# Side-chain swaps in a nanobody against an EthD domain-containing protein

The target was an EthD domain-containing protein, possibly represented here by a single domain, and the binder was a 115-residue nanobody.

Target sequence: MPLKLWISREEEAEIPNFKNHEEARKYFKERYGDAFQLSEPFKVDGEQVYSYMYIVDKEKFNEMQKYMEKHNTRLINAGDPETQGFMESYQSILIFEDGRLSITH

Starting nanobody: QVQLVESGGGLVQAGGSLRLSCAASGFRVGLNNMYWYRQAPGKEREWVAAILYDGSSTEYADSVKGRFTISRDNAKNTVYLQMNSLKPEDTAVYYCYVFRRGHYWGQGTQVTVSA

Backbone model:
């Protein structure tokens, strides 16, 4: 089961500008396939944002999902030893309606 | 680079209130899960409150529910913890926390609640 690396700042700099969310979504889906998954969209300061996860450690990510379901929470408590590696298992990629990106680094 | 700076701690009598601030730089608080933790002398660091990246979701430890409120001001890139009805058991160093590519903690602000 191969581990992947987070998109680096250098790799992000090579990403083209997008006209809208759909164009950006297609770019990431073509490049990362099943590792690129939608989470829930939301609004911040009146702006529509589409939240995606780039899953780099599938096993840890699945463990995290089970933990959140078991505890009925969206919270990962960094002080709980059970959660080691959970937050590292994916990289957050946010795509705005106009195609702007916010990639967690 | 990610930096978190807490302020607003101090000495207060039981039943009193304090408002903690966490000034963030290197990222937008409004697009990240933000957390408050605390550590009392001789105890392990414990989670207190979180405001989730979707802006509308907040969660609290049972020990502080109804007394503490986490909030954020995206324009100031700042997270707050309003602490009301303080008890001596709330005495601790309070830390702001964010996960990005790594775990980032502020240096903490001391809260002391006297009987």
């Amino acid at each position: 089961m191969p581990l992947k690396l987070w998109i680096s700042r250098e790799e992000e700099a090579e990403i083209p500008n997008f006209k809208n969310h759909e164009e950006a979504r297609k770019y990431f889906k073509e490049r990362y396939g099943d590792a690129f998954q939608l989470s829930e969209p939301f609004k911040v300061d009146g702006e529509q944002v589409y939240s995606y996860m780039y899953i780099v450690d599938k096993e840890k990510f699945n463990e995290m999902q089970k933990y959140m379901e078991k505890h009925n929470t969206r919270l990962i408590n960094a002080g709980d030893p059970e959660t080691q590696g959970f937050m590292e298992s994916y990289q957050s990629i946010l795509i705005f309606e106009d195609g702007r990106l916010s990639i967690t680094h | 680079q990610v930096q978190l700076v807490e302020s607003g701690g101090g000495l207060v009598q039981a039943g009193g209130s304090l408002r903690l601030s966490c000034a963030a730089s290197g990222f937008r608080v409004g697009l990240n899960n933000m957390y408050w933790y605390r550590q009392a002398p001789g105890k392990e660091r414990e989670w207190v409150a979180a405001i989730l990246y979707d802006g509308s979701s907040t969660e609290y430890a049972d020990s502080v529910k109804g007394r503490f409120t986490i909030s954020r001001d995206n324009a100031k890139n700042t997270v707050y913890l309003q602490m009301n009805s303080l008890k001596p058991e709330d005495t601790a160093v309070y830390y702001c926390y964010v996960f990005r590519r790594g775990h980032y903690w502020g240096q903490g602000t001391q809260v002391t609640v006297s009987a």

The site on the target took in the strand residues Phe42, Val44, Leu94 and Phe96, a loop running from Thr73 to Gly79, and the helical Met87 and Glu88. Trp6, Glu40, Asp45, Thr104 and His105 contributed from other loops.

Numbering is sequential along each chain and follows no antibody scheme. Every structure described, and every gain, loss or lack of change, was a computed estimate and not a measurement. Each variant was built on and compared with the template, meaning the best design up to that point.

1. G30P replaced a CDR1 glycine that only grazed the target's Val44. The variant was a poorer predicted binder and was dropped. Pro30 did settle against Val44, and the nanobody's Tyr35 reached Met87, but its Leu31 lost Phe96, while Tyr35 and Trp47 both lost Leu75. The stiffer loop may have bought a local contact at the expense of the wider fit.

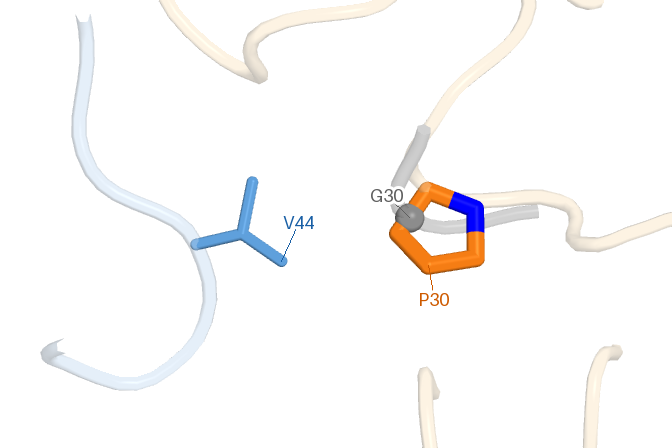
G30P beside the target's Val44, with the old side chain in gray, the new one in orange and target residues in blue. The close-ups each come from a single predicted structure, whose polar contacts are dashed; only those that persist from model to model count as bonds in the text.

2. D54S removed a CDR2 aspartate that lay against the target's Phe42 and formed a salt bridge with Arg74. The modelled interaction got stronger, and this became the template. Ser54 kept Phe42 and hydrogen-bonded to Glu40, while the neighbouring Tyr53 picked up the target's Leu94. A carboxylate so near Glu40 and an aromatic ring had probably cost more than the salt bridge returned.

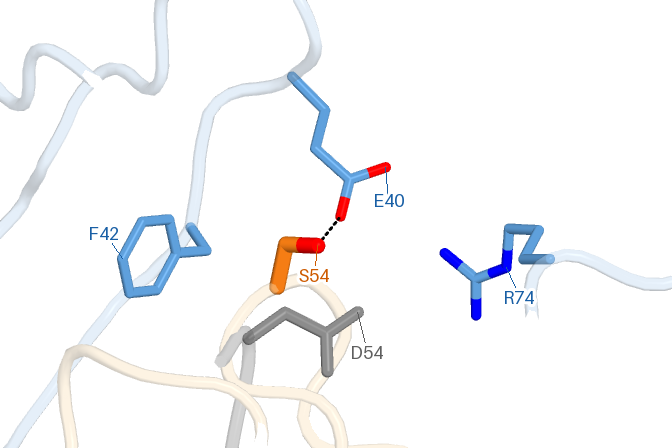
D54S with the target's Glu40, Phe42 and Arg74.

3. L31I/S56F changed a CDR1 leucine nestled among the target's Val44, Leu94 and Phe96, and a CDR2 serine with no lasting contact. By the model, the variant was far less likely to bind, and it was discarded. Ile31 missed Phe96, Phe56 found no partner, and the nanobody's Tyr53 lost Leu94, although Trp47 gained Asn77. Isoleucine's earlier branching may have fitted the patch badly, but the two swaps were not separated.

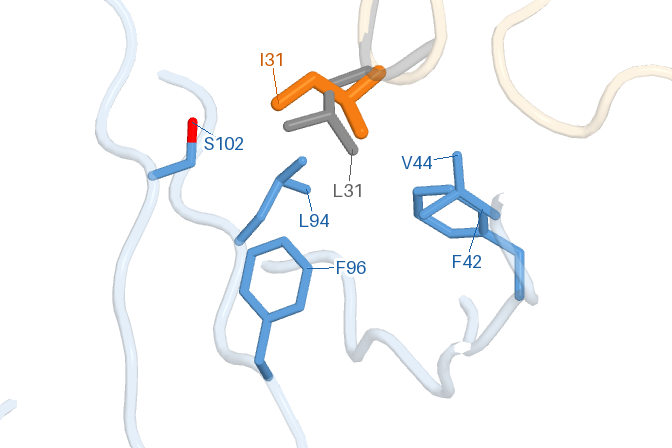
L31I with the target's Phe42, Val44, Leu94, Phe96 and Ser102.

4. Y53P took out a CDR2 tyrosine that touched the target's Phe42, Ser51 and Leu94 and hydrogen-bonded to Ser51. The result was a better predicted binder and the new template. Pro53 retained only Phe42, and the adjacent Ser54 lost its grip on Glu40 and Phe42, but the nanobody's Ala50 and Glu59 now met Leu75. A compact, rigid residue perhaps let CDR2 sit closer to that target loop.

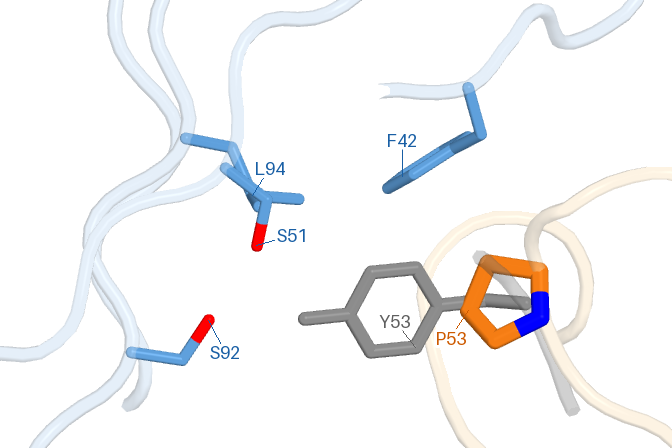
Y53P with the target's Phe42, Ser51, Ser92 and Leu94.

5. Y97V shortened a tyrosine at the base of CDR3 that rested on the target's Ala78 and Met87. The modelled interaction became much weaker, so Tyr97 stayed. Valine made no persistent contact, the nanobody's Tyr37 lost its hydrogen bond to Asn77, and Phe99 came away from Trp6. The ring seemed both to bridge the gap to the target and to brace its neighbours.

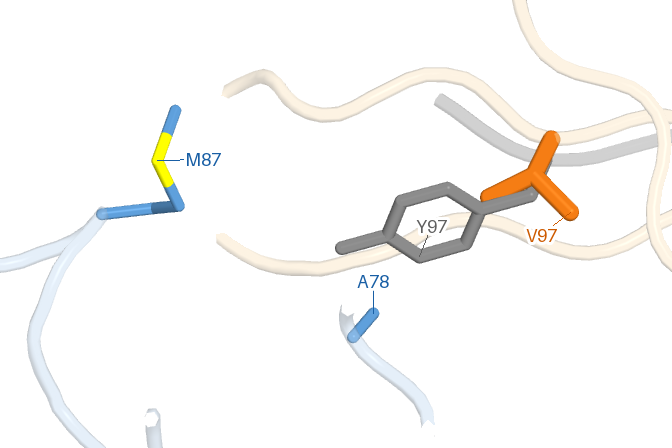
Y97V with the target's Ala78 and Met87.

6. Y35R exchanged a CDR1 tyrosine that lay against the target's Leu75. This was a far poorer predicted binder and was not kept. The nanobody moved on the target, and Arg35 merely brushed Leu75, Ile76 and Met87. These nonpolar side chains offered nothing to balance a positive charge, which probably made arginine a bad substitute for an aromatic face.

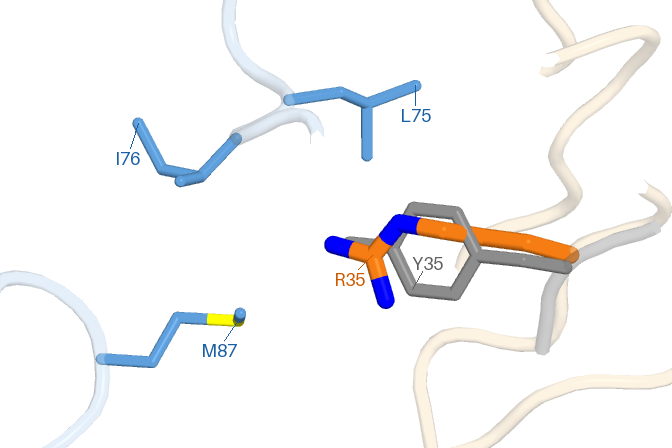
Y35R with the target's Leu75, Ile76 and Met87.

7. L31Y/P53Y put tyrosines in place of Leu31, by then touching the target's Phe42, Val44, Leu94 and Phe96, and Pro53, which touched Phe42. The model made this variant less likely to bind, and the template stood. Tyr31 held the patch except for Phe42, while Tyr53 touched Phe42 and restored the hydrogen bond to Ser51. Proline had already outdone tyrosine at 53, so the reversal could explain the loss without Tyr31 being at fault.

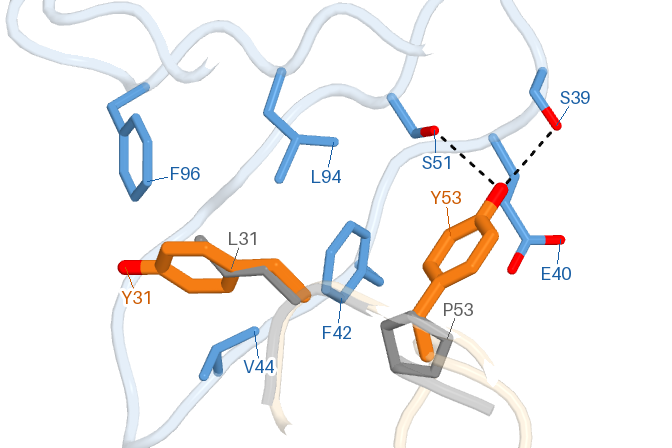
L31Y/P53Y with target residues including Phe42, Val44, Ser51, Leu94 and Phe96.

8. L31M/F99N altered the same leucine on the strand patch, along with a CDR3 phenylalanine that contacted the target's Trp6, Met87 and Glu88. Predicted binding weakened sharply, and both swaps were dropped. No reliable complex emerged, so new contacts could not be read. Trading an aromatic ring for a small polar amide looked the more disruptive change, though methionine might have contributed.

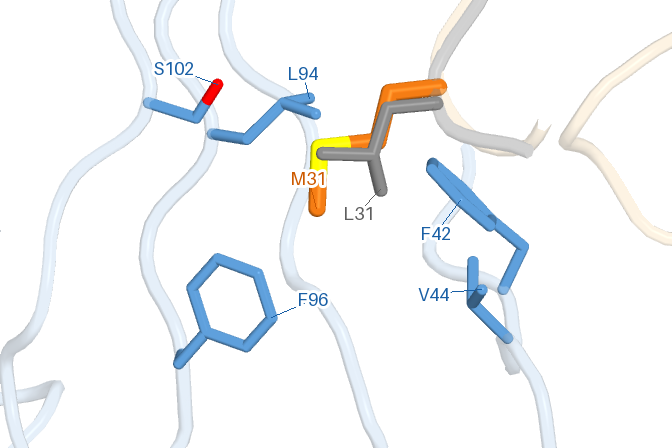
L31M with the target's Phe42, Val44, Leu94, Phe96 and Ser102.

9. R28L/E59Y replaced a CDR1 arginine that skimmed the target's Asp45 and Phe96, and a CDR2 glutamate lying against Leu75. The pair gave a poorer predicted binder and was set aside. Leu28 did not engage the target, Tyr59 kept the Leu75 contact, and the nanobody's Leu31 lost Val44. That loosening of CDR1 may have mattered, but the contacts did not show which swap caused it.

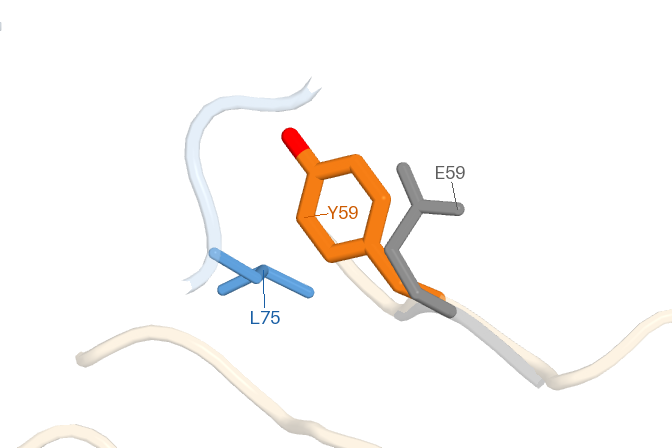
E59Y with the target's Leu75.

10. G30P/S54V changed two residues at the margin of contact: Gly30, near the target's Phe42 and Val44, and Ser54, near Phe42. The modelled interaction strengthened, and both swaps entered the template. Pro30 met Val44 and Val54 leaned on Glu40 and Phe42, this time with no contacts lost elsewhere. Since G30P alone had been unfavourable in the starting design, either valine supplied the gain or the remodelled CDR2 now accommodated the proline.

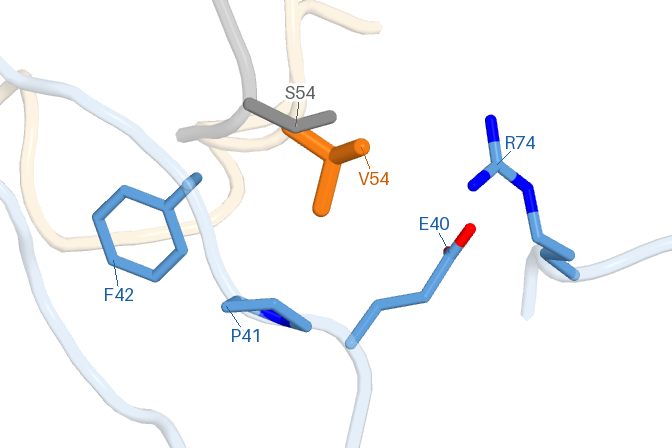
S54V with the target's Glu40, Pro41, Phe42 and Arg74.

11. A50M/G102Y enlarged a CDR2 alanine touching the target's Leu75 and a CDR3 glycine that stood clear of the target. This variant was more likely to bind, by the model, and took over as the template. Met50 reached both Arg74 and Leu75, whereas Tyr102 made no regular contact. The nanobody's Leu31 gave up Phe96, and Glu59 gave up Leu75. Methionine filling space against the loop was the plausible benefit, although an indirect effect of Tyr102 could not be excluded.

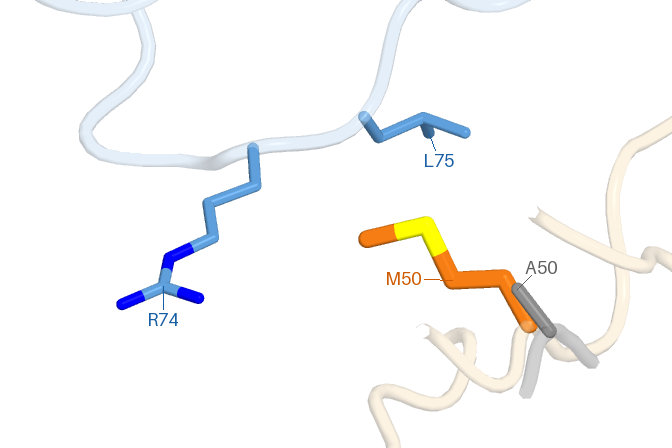
A50M with the target's Arg74 and Leu75.

12. P53R/R100Q replaced the proline against the target's Phe42 and a CDR3 arginine lying along Thr104. A much poorer predicted binder resulted, and neither swap survived. The nanobody could not be placed with any certainty. A long, charged side chain may have been awkward beside Phe42, or glutamine may have served poorly near the target's C-terminus, and this pairing could not distinguish the two.

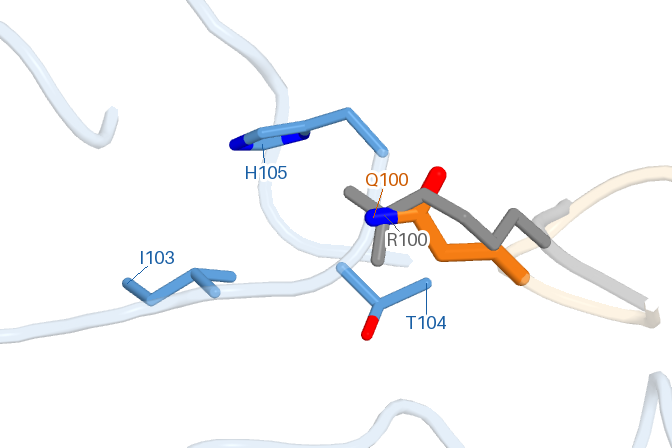
R100Q, laid onto the template's pose, with the target's Ile103, Thr104 and His105.

13. R28L, on its own, removed an arginine that now only brushed the target's Val44 and Phe96. The modelled interaction was essentially unchanged, and the template was retained. Leu28 again stayed off the target, while the nanobody's Leu31 regained Phe96. Position 28 thus looked peripheral, which cast suspicion on E59Y in variant 9, although that template had been different.

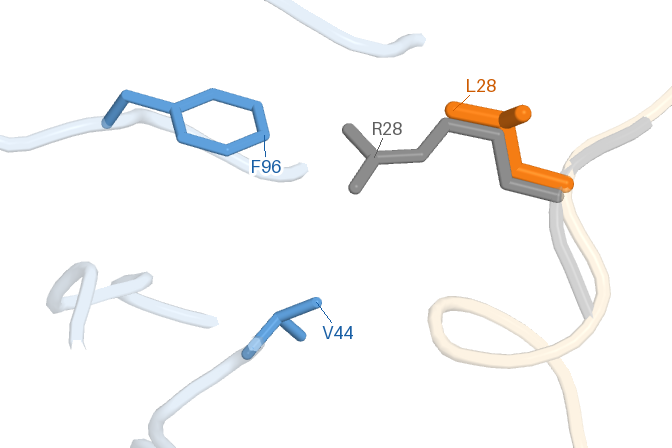
R28L with the target's Val44 and Phe96.

14. P53W/V54S changed adjacent CDR2 residues, the proline touching the target's Phe42 and the valine touching Glu40 and Phe42. The model rated binding much less likely, and the variant was rejected. It yielded no trustworthy binding arrangement. Serine at 54 had been accommodated in earlier templates, so the bulky indole at 53 was the likelier difficulty, perhaps compounded by losing the valine.

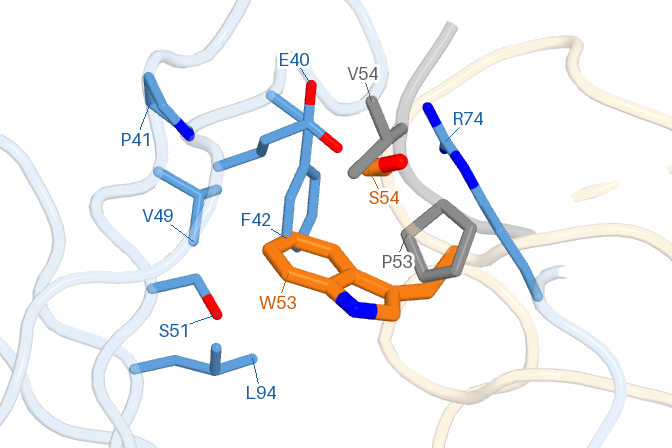
P53W/V54S, laid onto the template's pose, with target residues including Glu40, Phe42, Ser51, Arg74 and Leu94.

15. R100G/R101L removed consecutive CDR3 arginines, Arg100 against the target's Thr104 and Arg101 against Trp6 and His105. The modelled interaction was far weaker, and both arginines were kept. Here too the complex was too uncertain to interpret. Arginine can stack on aromatic rings and complement an acidic target such as this one, so losing both may have mattered, as may the flexibility added by glycine.

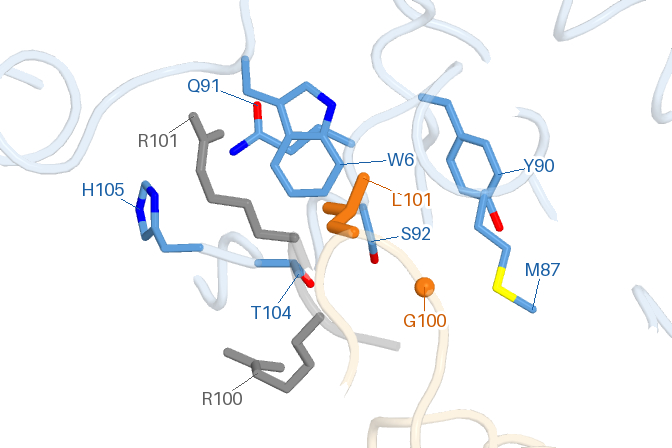
R100G/R101L, laid onto the template's pose, with target residues including Trp6, Met87, Thr104 and His105.

16. S57R lengthened a CDR2 serine that had no consistent partner on the target. The variant was about as good a predicted binder as the template and did not replace it. Arg57 formed a salt bridge with the target's Glu40 but also came close to Arg74, so attraction and repulsion may have cancelled.

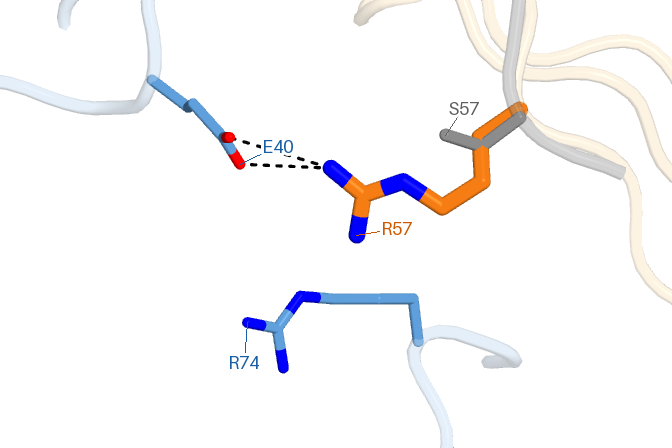
S57R with the target's Glu40 and Arg74.

The best design overall was variant 11, which carried G30P/A50M/Y53P/D54V/G102Y relative to the start. It was a far better predicted binder than the starting nanobody, and its interface was modelled with confidence.

Final nanobody: QVQLVESGGGLVQAGGSLRLSCAASGFRVPLNNMYWYRQAPGKEREWVAMILPVGSSTEYADSVKGRFTISRDNAKNTVYLQMNSLKPEDTAVYYCYVFRRYHYWGQGTQVTVSA

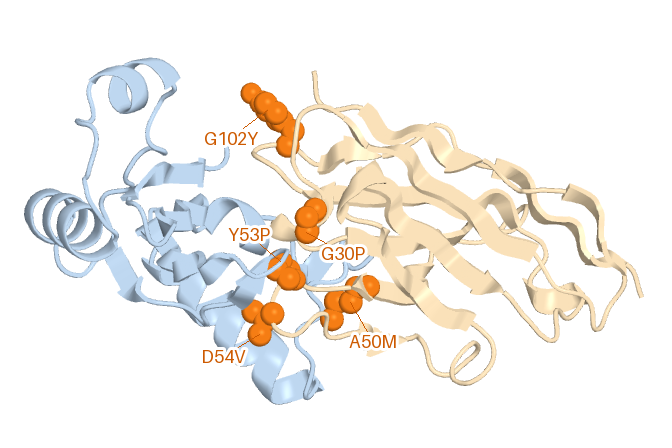
The whole final complex, with the target in pale blue, the nanobody in pale orange and side chains that differ from the start as orange spheres.

On the target's strand patch around Phe42, Val44 and Leu94, the predictions favoured compact nonpolar side chains: Leu31, Pro53 and Val54 of the nanobody, with Pro30 accepted only alongside the CDR2 changes. Aspartate at 54 and tyrosine at 53 were disfavoured despite their polar bonds. Variants with arginine or tryptophan at 53, or with any tested replacement for Leu31, also fared worse, though each carried a second swap.

At the target's Arg74 and Leu75, the preferred surface was again hydrophobic, supplied by the nanobody's Tyr35, Trp47, Met50 and Leu52, and arginine at 35 was something to avoid. Hydrogen bonds complemented this packing, from the nanobody's Tyr37 to Asn77 and the Ala78 backbone, Glu59 to Thr73, Asn74 to Asp45 and His103 to Glu88.

In CDR3, the predictions favoured keeping aromatic rings and long basic side chains. Tyr97 spanned the target's Ala78 and Met87, Phe99 covered Trp6, Met87 and Glu88, and Arg100 and Arg101 lay along Thr104, Trp6 and His105. The case was clearest for Tyr97, the only one of these changed alone. Swaps at the peripheral positions 28 and 57 brought no predicted benefit, even when one added a salt bridge.